# Reshaping a nanobody against ribosome hibernation promoting factor

A tyrosine, offering both a flat ring and a hydroxyl, marks the largely helical site considered here on ribosome hibernation promoting factor from Myxococcia. The binder is a nanobody of 121 residues, with three loops (CDR1, CDR2 and CDR3) on a supporting framework. Every structure and binding outcome here is computed rather than measured.

Target sequence: MQVVVTFRHMPKSGALKRYAEEKVAHAISKYFKGGEIEAHVVLWVERFWHIADFTITFKGMTAKVEERSEDMYSSIDLAMDKLERQLRRYKEKIRDHKSAPARDVAPMPTTE

Starting nanobody: QVQLQESGGGLVQAGGSLRLSCAASGRTSDIIRMGWYRQAPGKERELVATINPEGGTFYADSVRGRFTIARDNAKNTVYLQMNSLNPEDTAVYYCNALVYNPDTDSPRHYWGQGTQVTVSS

In silico complex, binder last:
């Protein structure tokens, strides 16, 4: 897993970097094991808004979440909750695809 | 090490109000943020409101305009004033503190035991 954290319009923070790294790694590990996983995190400030933007690429898919509040740690937490919901839906979609029951097909298409 | 003690939960009629309190004790000087989460039966835990030492806040959309978080820094206590309560607010409410550990440069969550809020119609 590769995680890159970028700070824009704000000072760099080791604590924020580690928190974002740990949160995204934890979220992904709950749903996926192995494979190439890349995460790009942008943490930035605009006036009083603290914005956390996450882009996650895995198995040819991309998940994107962004949240904002007056507190960067809270924005990170919100973004992770949103990401986990997306990952859960994706994992359920894969499971349903593999486990989809065969459907009975109405037998006769033609005739009068 | 941080310990959190909630109080103020209970049963209230729809449209009513409650005020939750959470007092932090122990190594409180490293608290980065305090706040409230809630979990209703059969539902995922959700973030409700937070406040940091600088006064920056967050409110979930479902509570914005009805709930207010405030912090008494001298007492290391946060309050959640809950107004215009409705049955969907019924949940166990958990106090949470995010605490910086200078030895590892790594923030950690601490949790209270939870306090039940029940809103009857």

Numbering runs sequentially along each chain and follows no antibody scheme. Residues belong to the binder unless they are called the target's. Each trial makes one or more swaps in the reference, the best design so far, and is judged against it. Swaps carry forward only when the variant becomes the new reference.

## Trial 1: S106Y

What does S106Y do to the strength of the complex? Nothing notable, the prediction says. In CDR3, S106 hydrogen-bonds to target E22, whereas tyrosine lies against target R18 and E22. The added packing may simply offset the lost bond, and serine stays.

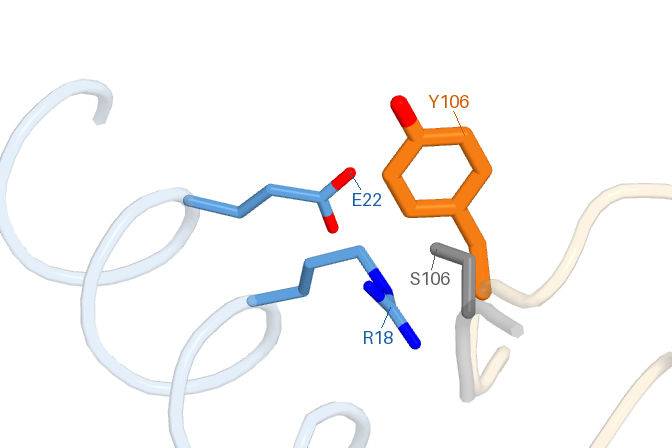
S106Y beside target R18 and E22, with the old side chain gray, the new one orange and target residues blue. Only one of the repeated predictions is pictured each time, with dashes for its possible hydrogen bonds; the discussion ignores those that don't recur across predictions.

## Trial 2: T57H

Does T57H do anything to binding at all? Yes, it strengthens predicted binding, and the variant becomes the reference. At this CDR2 position, threonine and histidine make the same kinds of hydrogen bond to target E70, including a backbone-to-backbone link. The contacts therefore do not explain the gain.

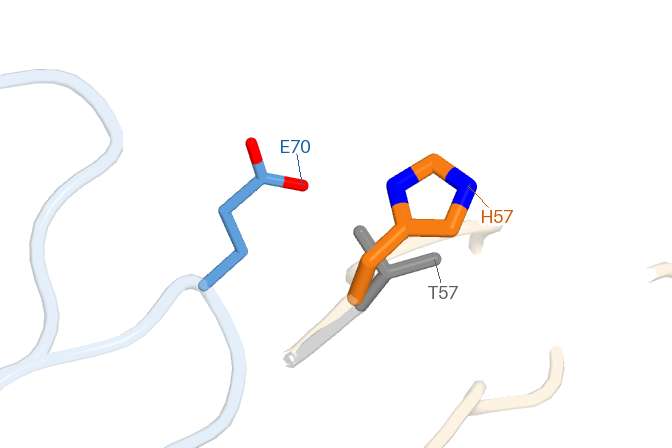
T57H beside target E70.

## Trial 3: L98F

Is L98F bad news for binding? Yes, predicted binding is far weaker. L98 in CDR3 rests against target Y19 and Y73, and with phenylalanine the nanobody can no longer be placed reliably. Both side chains are hydrophobic, so the larger, rigid ring probably has the wrong shape for the space beside these tyrosines.

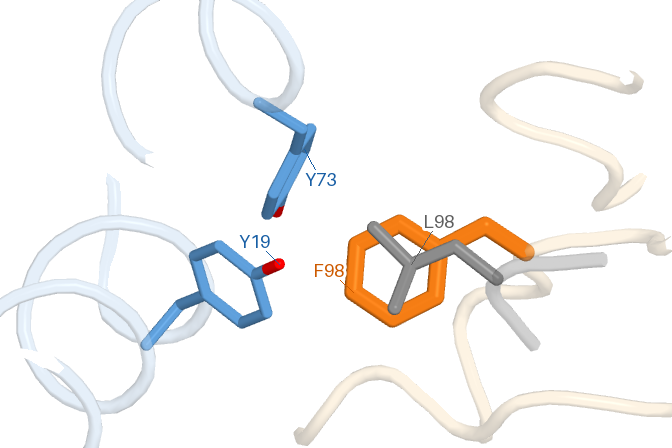
L98F beside target Y19 and Y73.

## Trial 4: R33S + F58P + L98G

Is the R33S + F58P + L98G variant a poorer binder than the reference? Yes, it is predicted to be far poorer, with no dependable pose.

In the reference, R33 in CDR1 touches target D71, hydrogen-bonds to target S74 and forms a salt bridge with target D77. F58 in CDR2 covers target S69 and L78, and L98 meets the target's tyrosines. Shrinking all three plausibly strips support from every loop, but no single swap can be blamed.

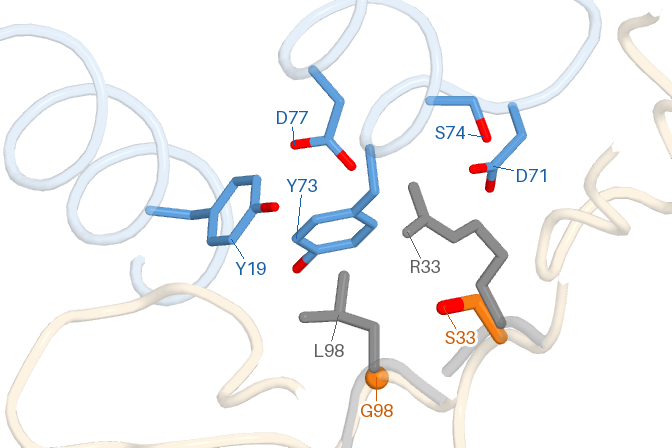
R33S + L98G laid onto the earlier design's pose, with target Y19, D71, Y73, S74 and D77.

## Trial 5: R33H

Does the R33H variant lose affinity for the target? Yes, predicted affinity falls sharply, and no trustworthy pose emerges. Histidine is shorter than arginine and mostly uncharged at neutral pH. It probably cannot replace the salt bridge to target D77 while also reaching target D71 and S74.

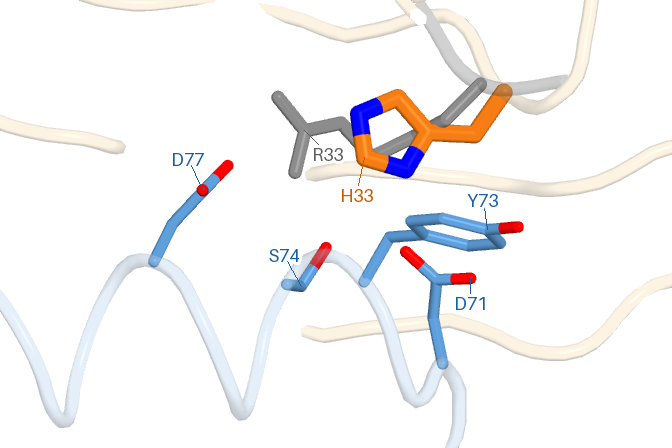
R33H among target D71, Y73, S74 and D77.

## Trial 6: R33A + F58I + Y100F

What does R33A + F58I + Y100F do to the strength of the complex? It greatly weakens the modelled complex and leaves its arrangement uncertain. Alanine removes the charge facing target D77, isoleucine replaces the ring on target S69 and L78, and Y100, which meets target A15 from CDR3, loses its hydroxyl. Trial 5 makes the loss of arginine a likely contributor, though the effects are not separated here.

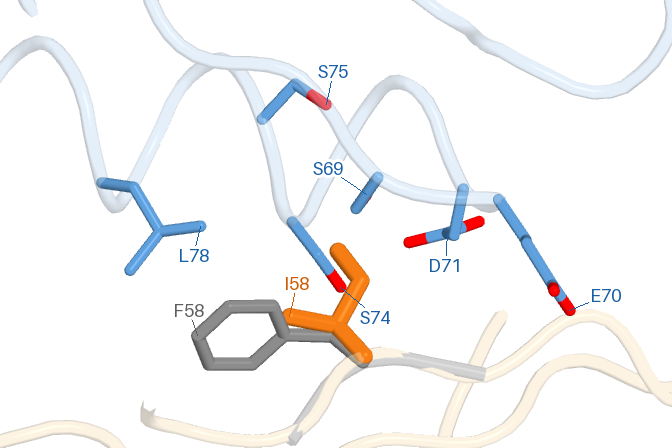
F58I laid onto the earlier design's pose, with target S69, E70, D71, S74, S75 and L78.

## Trial 7: F58L

Does F58L do anything to binding at all? Yes, computed binding strengthens, and L58 joins H57 in the reference. Leucine keeps the ring's contacts with target S69 and L78 and adds target S74. Nearby, T50 now also sits snugly against target S74, while R33 loses its packing against target D71. The smaller, more flexible side chain may let CDR2 settle closer to that serine.

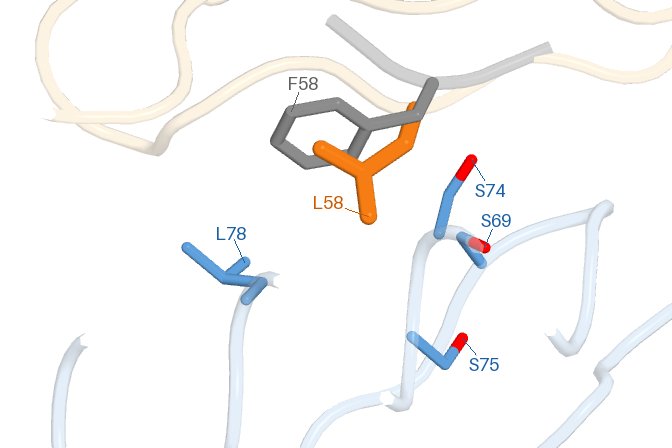
F58L beside target S69, S74, S75 and L78.

## Trial 8: L98F

With L58 in place, is L98F bad news for binding? Yes, the predicted loss is again large. Leucine's contacts with target Y19 and Y73 give way to a complex that cannot be modelled with confidence. The change in CDR2 apparently does nothing to accommodate a ring here.

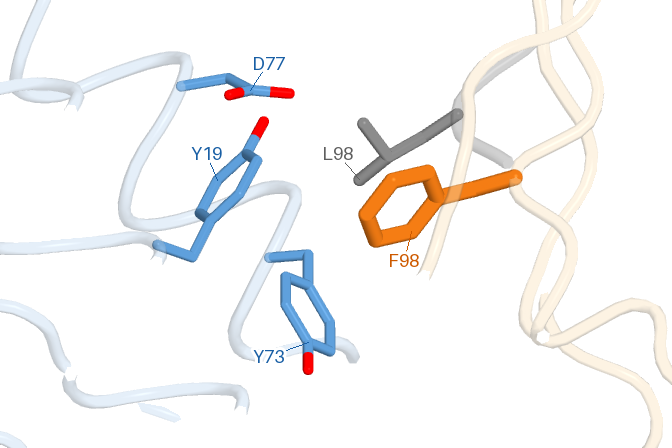
L98F beside target Y19, Y73 and D77.

## Trial 9: G56D + D105E + P107D

Is the G56D + D105E + P107D variant a poorer binder than the reference? Yes, far poorer in the prediction, which finds no reliable placement.

In the reference, G56 in CDR2 grazes target E70. In CDR3, D105 only brushes target G14, A15 and R18, while P107 lies against target Y19 and Y73. The swaps put one new carboxylate near a glutamate, lengthen an existing acid, and bring another carboxylate to an aromatic surface. Charge repulsion or the cost of burying a charge could each contribute.

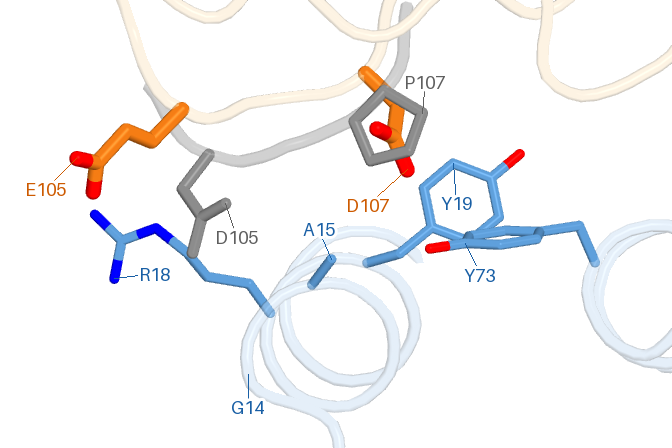
D105E + P107D laid onto the earlier design's pose, with target G14, A15, R18, Y19 and Y73.

## Trial 10: G55A + L58F + T104V

Does the G55A + L58F + T104V variant lose affinity? Yes, predicted affinity drops. Position 55 in CDR2 skims target E70 either way. With phenylalanine back at 58, both that residue and T50 stop packing against target S74. In CDR3, T104 has a backbone hydrogen bond with target R18, whereas valine makes no lasting contact. The result fits a reversal of trial 7, although the other swaps may share the cost.

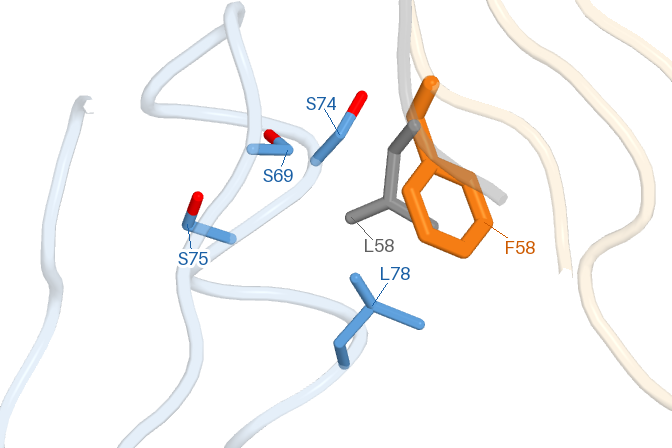
L58F beside target S69, S74, S75 and L78.

## Trial 11: T104N

What does T104N do to the strength of the complex? Its computed strength stays about the same, and the reference keeps threonine. Asparagine loses the backbone hydrogen bond with target R18 and finds no steady replacement, which suggests that this bond contributes little.

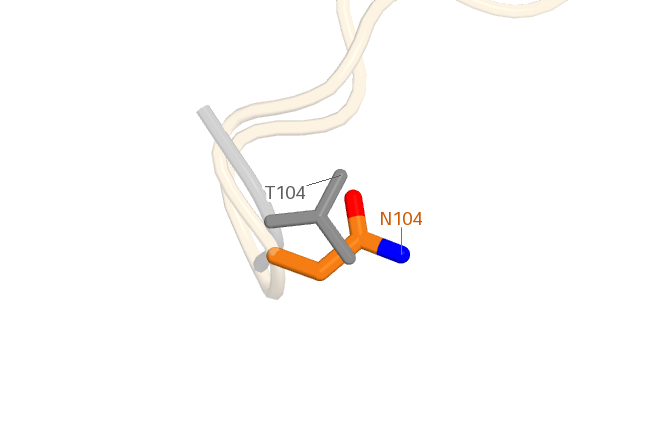
T104N, with no target residue close enough to be drawn.

## Trial 12: H57T + P107V + H109Q

Does H57T + P107V + H109Q do anything to binding at all? Yes, it strengthens predicted binding, and all three swaps enter the reference.

The restored T57 keeps only a backbone hydrogen bond to target E70. V107 covers target Y19 and Y73, as proline does. At 109 in CDR3, a hydrogen bond to target Y19 gives way to glancing contact with target Y19 and K23.

Elsewhere, R33 regains its packing against target D71, and framework Y37 gains a hydrogen bond to target D77. Against that, S106 loses its bond to target E22, and framework E44 approaches the like-charged target E84. A small shift of the whole interface may underlie the gain, which cannot be assigned to one swap.

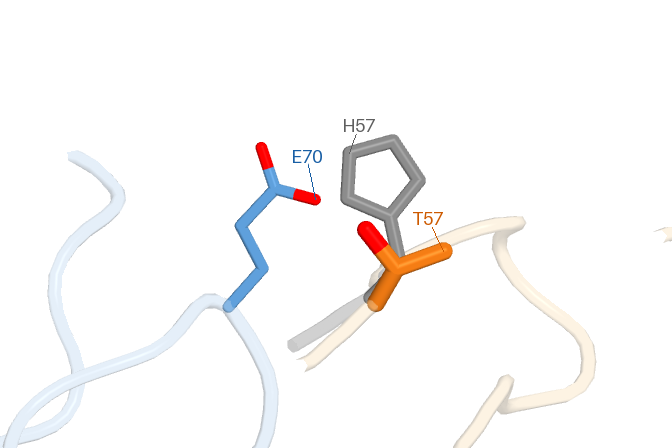
H57T beside target E70.

## Trial 13: T50D

Is T50D bad news for binding? Yes, modelled binding is far weaker, and the pose becomes unreliable. T50 in CDR2 both hydrogen-bonds to target S74 and fits against it. Aspartate lacks threonine's methyl group and brings negative charge near target D71, probably a poor match for this close fit.

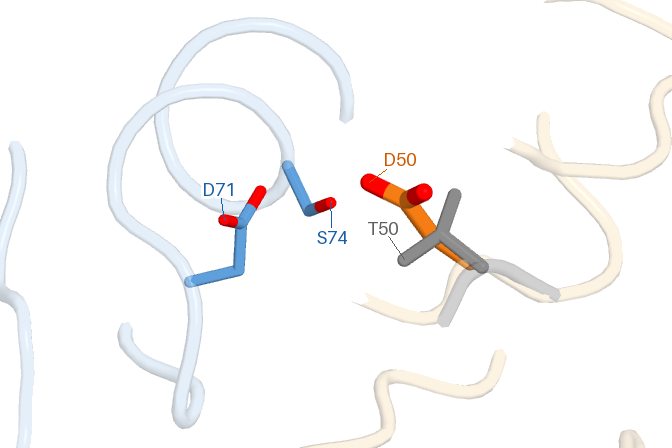
T50D laid onto the earlier design's pose, with target D71 and S74.

## Trial 14: Q109Y

Is the Q109Y variant a poorer binder than the reference? Yes, it is predicted to be far poorer. Glutamine hardly reaches target Y19 and K23, while tyrosine presses against both and hydrogen-bonds to them and to target D77. These contacts do not explain the loss, and they show that a busier interface need not fare better.

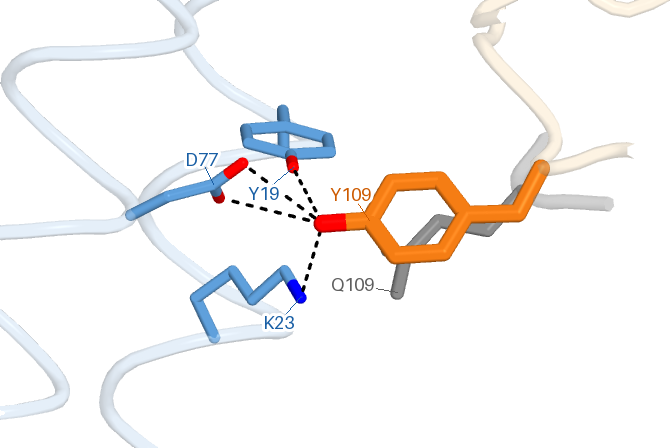
Q109Y beside target Y19, K23 and D77.

## Trial 15: S106K

Does the S106K variant lose affinity? No, predicted affinity is preserved, and the reference stands. Serine now just grazes target A15, whereas lysine lies along target R18 despite their like charges. Together with trial 1, this suggests a tolerant position.

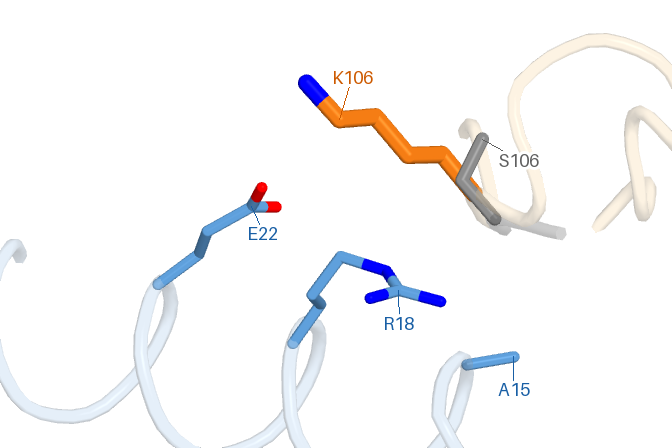
S106K beside target A15, R18 and E22.

## Trial 16: D105K

What does D105K do to the strength of the complex? It weakens the predicted complex severely, leaving no credible pose. In this reference, D105 holds target R18 through a salt bridge, a backbone hydrogen bond and close packing. Lysine reverses the charge and probably turns attraction into repulsion.

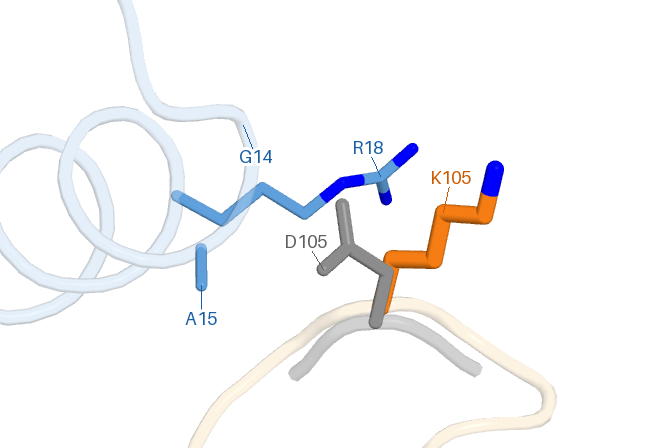
D105K beside target G14, A15 and R18.

## Trial 17: L98R

Does L98R do anything to binding at all? Yes, computed binding becomes far weaker, and the nanobody's position is uncertain. Arginine puts a long, charged side chain where leucine meets target Y19 and Y73. Both crowding and burial of the charge are plausible costs.

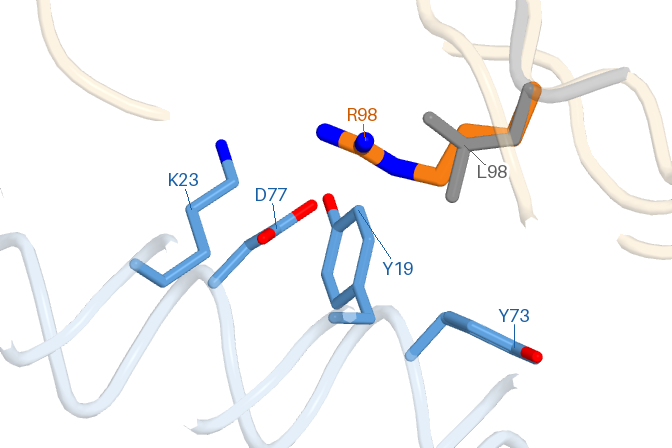
L98R laid onto the earlier design's pose, with target Y19, K23, Y73 and D77.

## Trial 18: L98P

Is L98P bad news for binding? Yes, a large loss is predicted, with no dependable arrangement of the partners. Proline is nonpolar, but it is shorter than leucine and constrains the backbone. It may fall short of target Y19 and Y73 or distort the base of CDR3.

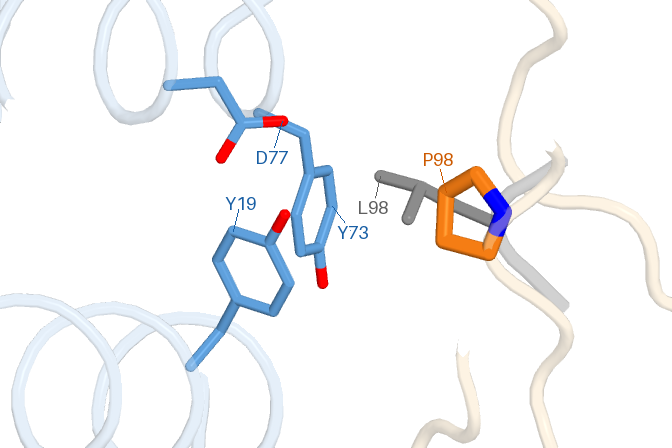
L98P laid onto the earlier design's pose, with target Y19, Y73 and D77.

## The resulting design

The best design is the reference from trial 12, which is predicted to bind far better than the starting nanobody. It carries F58L + P107V + H109Q, with position 57 back at its original threonine.

Final nanobody: QVQLQESGGGLVQAGGSLRLSCAASGRTSDIIRMGWYRQAPGKERELVATINPEGGTLYADSVRGRFTIARDNAKNTVYLQMNSLNPEDTAVYYCNALVYNPDTDSVRQYWGQGTQVTVSS

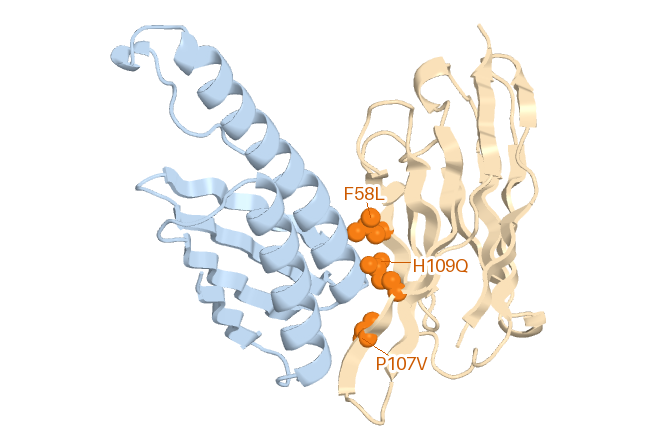
The whole final complex, with the target pale blue, the binder pale orange and side chains that differ from the start as orange spheres.

## What this target wants from a binder

The predictions favor moderately sized nonpolar side chains against target Y19 and Y73. Leucine suits position 98, where phenylalanine, arginine and proline each fare far worse. Valine or proline fits at 107. I32 also meets target Y73 but is untested.

They also favor complementary charges, with R33 facing target D77 and D105 facing target R18. Around target S74, they prefer neutral threonine to aspartate at 50, and leucine to phenylalanine at 58. Hydrogen bonds from Y37 to target D77 and from N52 to target D71 accompany these contacts, though neither binder position is varied.

Positions 104 and 106 tolerate the single swaps tried, and both threonine and histidine reach target E70 from 57. The predictions argue against removing the charge at 33, reversing it at 105, adding an acid at 50, replacing leucine at 98, or putting tyrosine in place of glutamine at 109.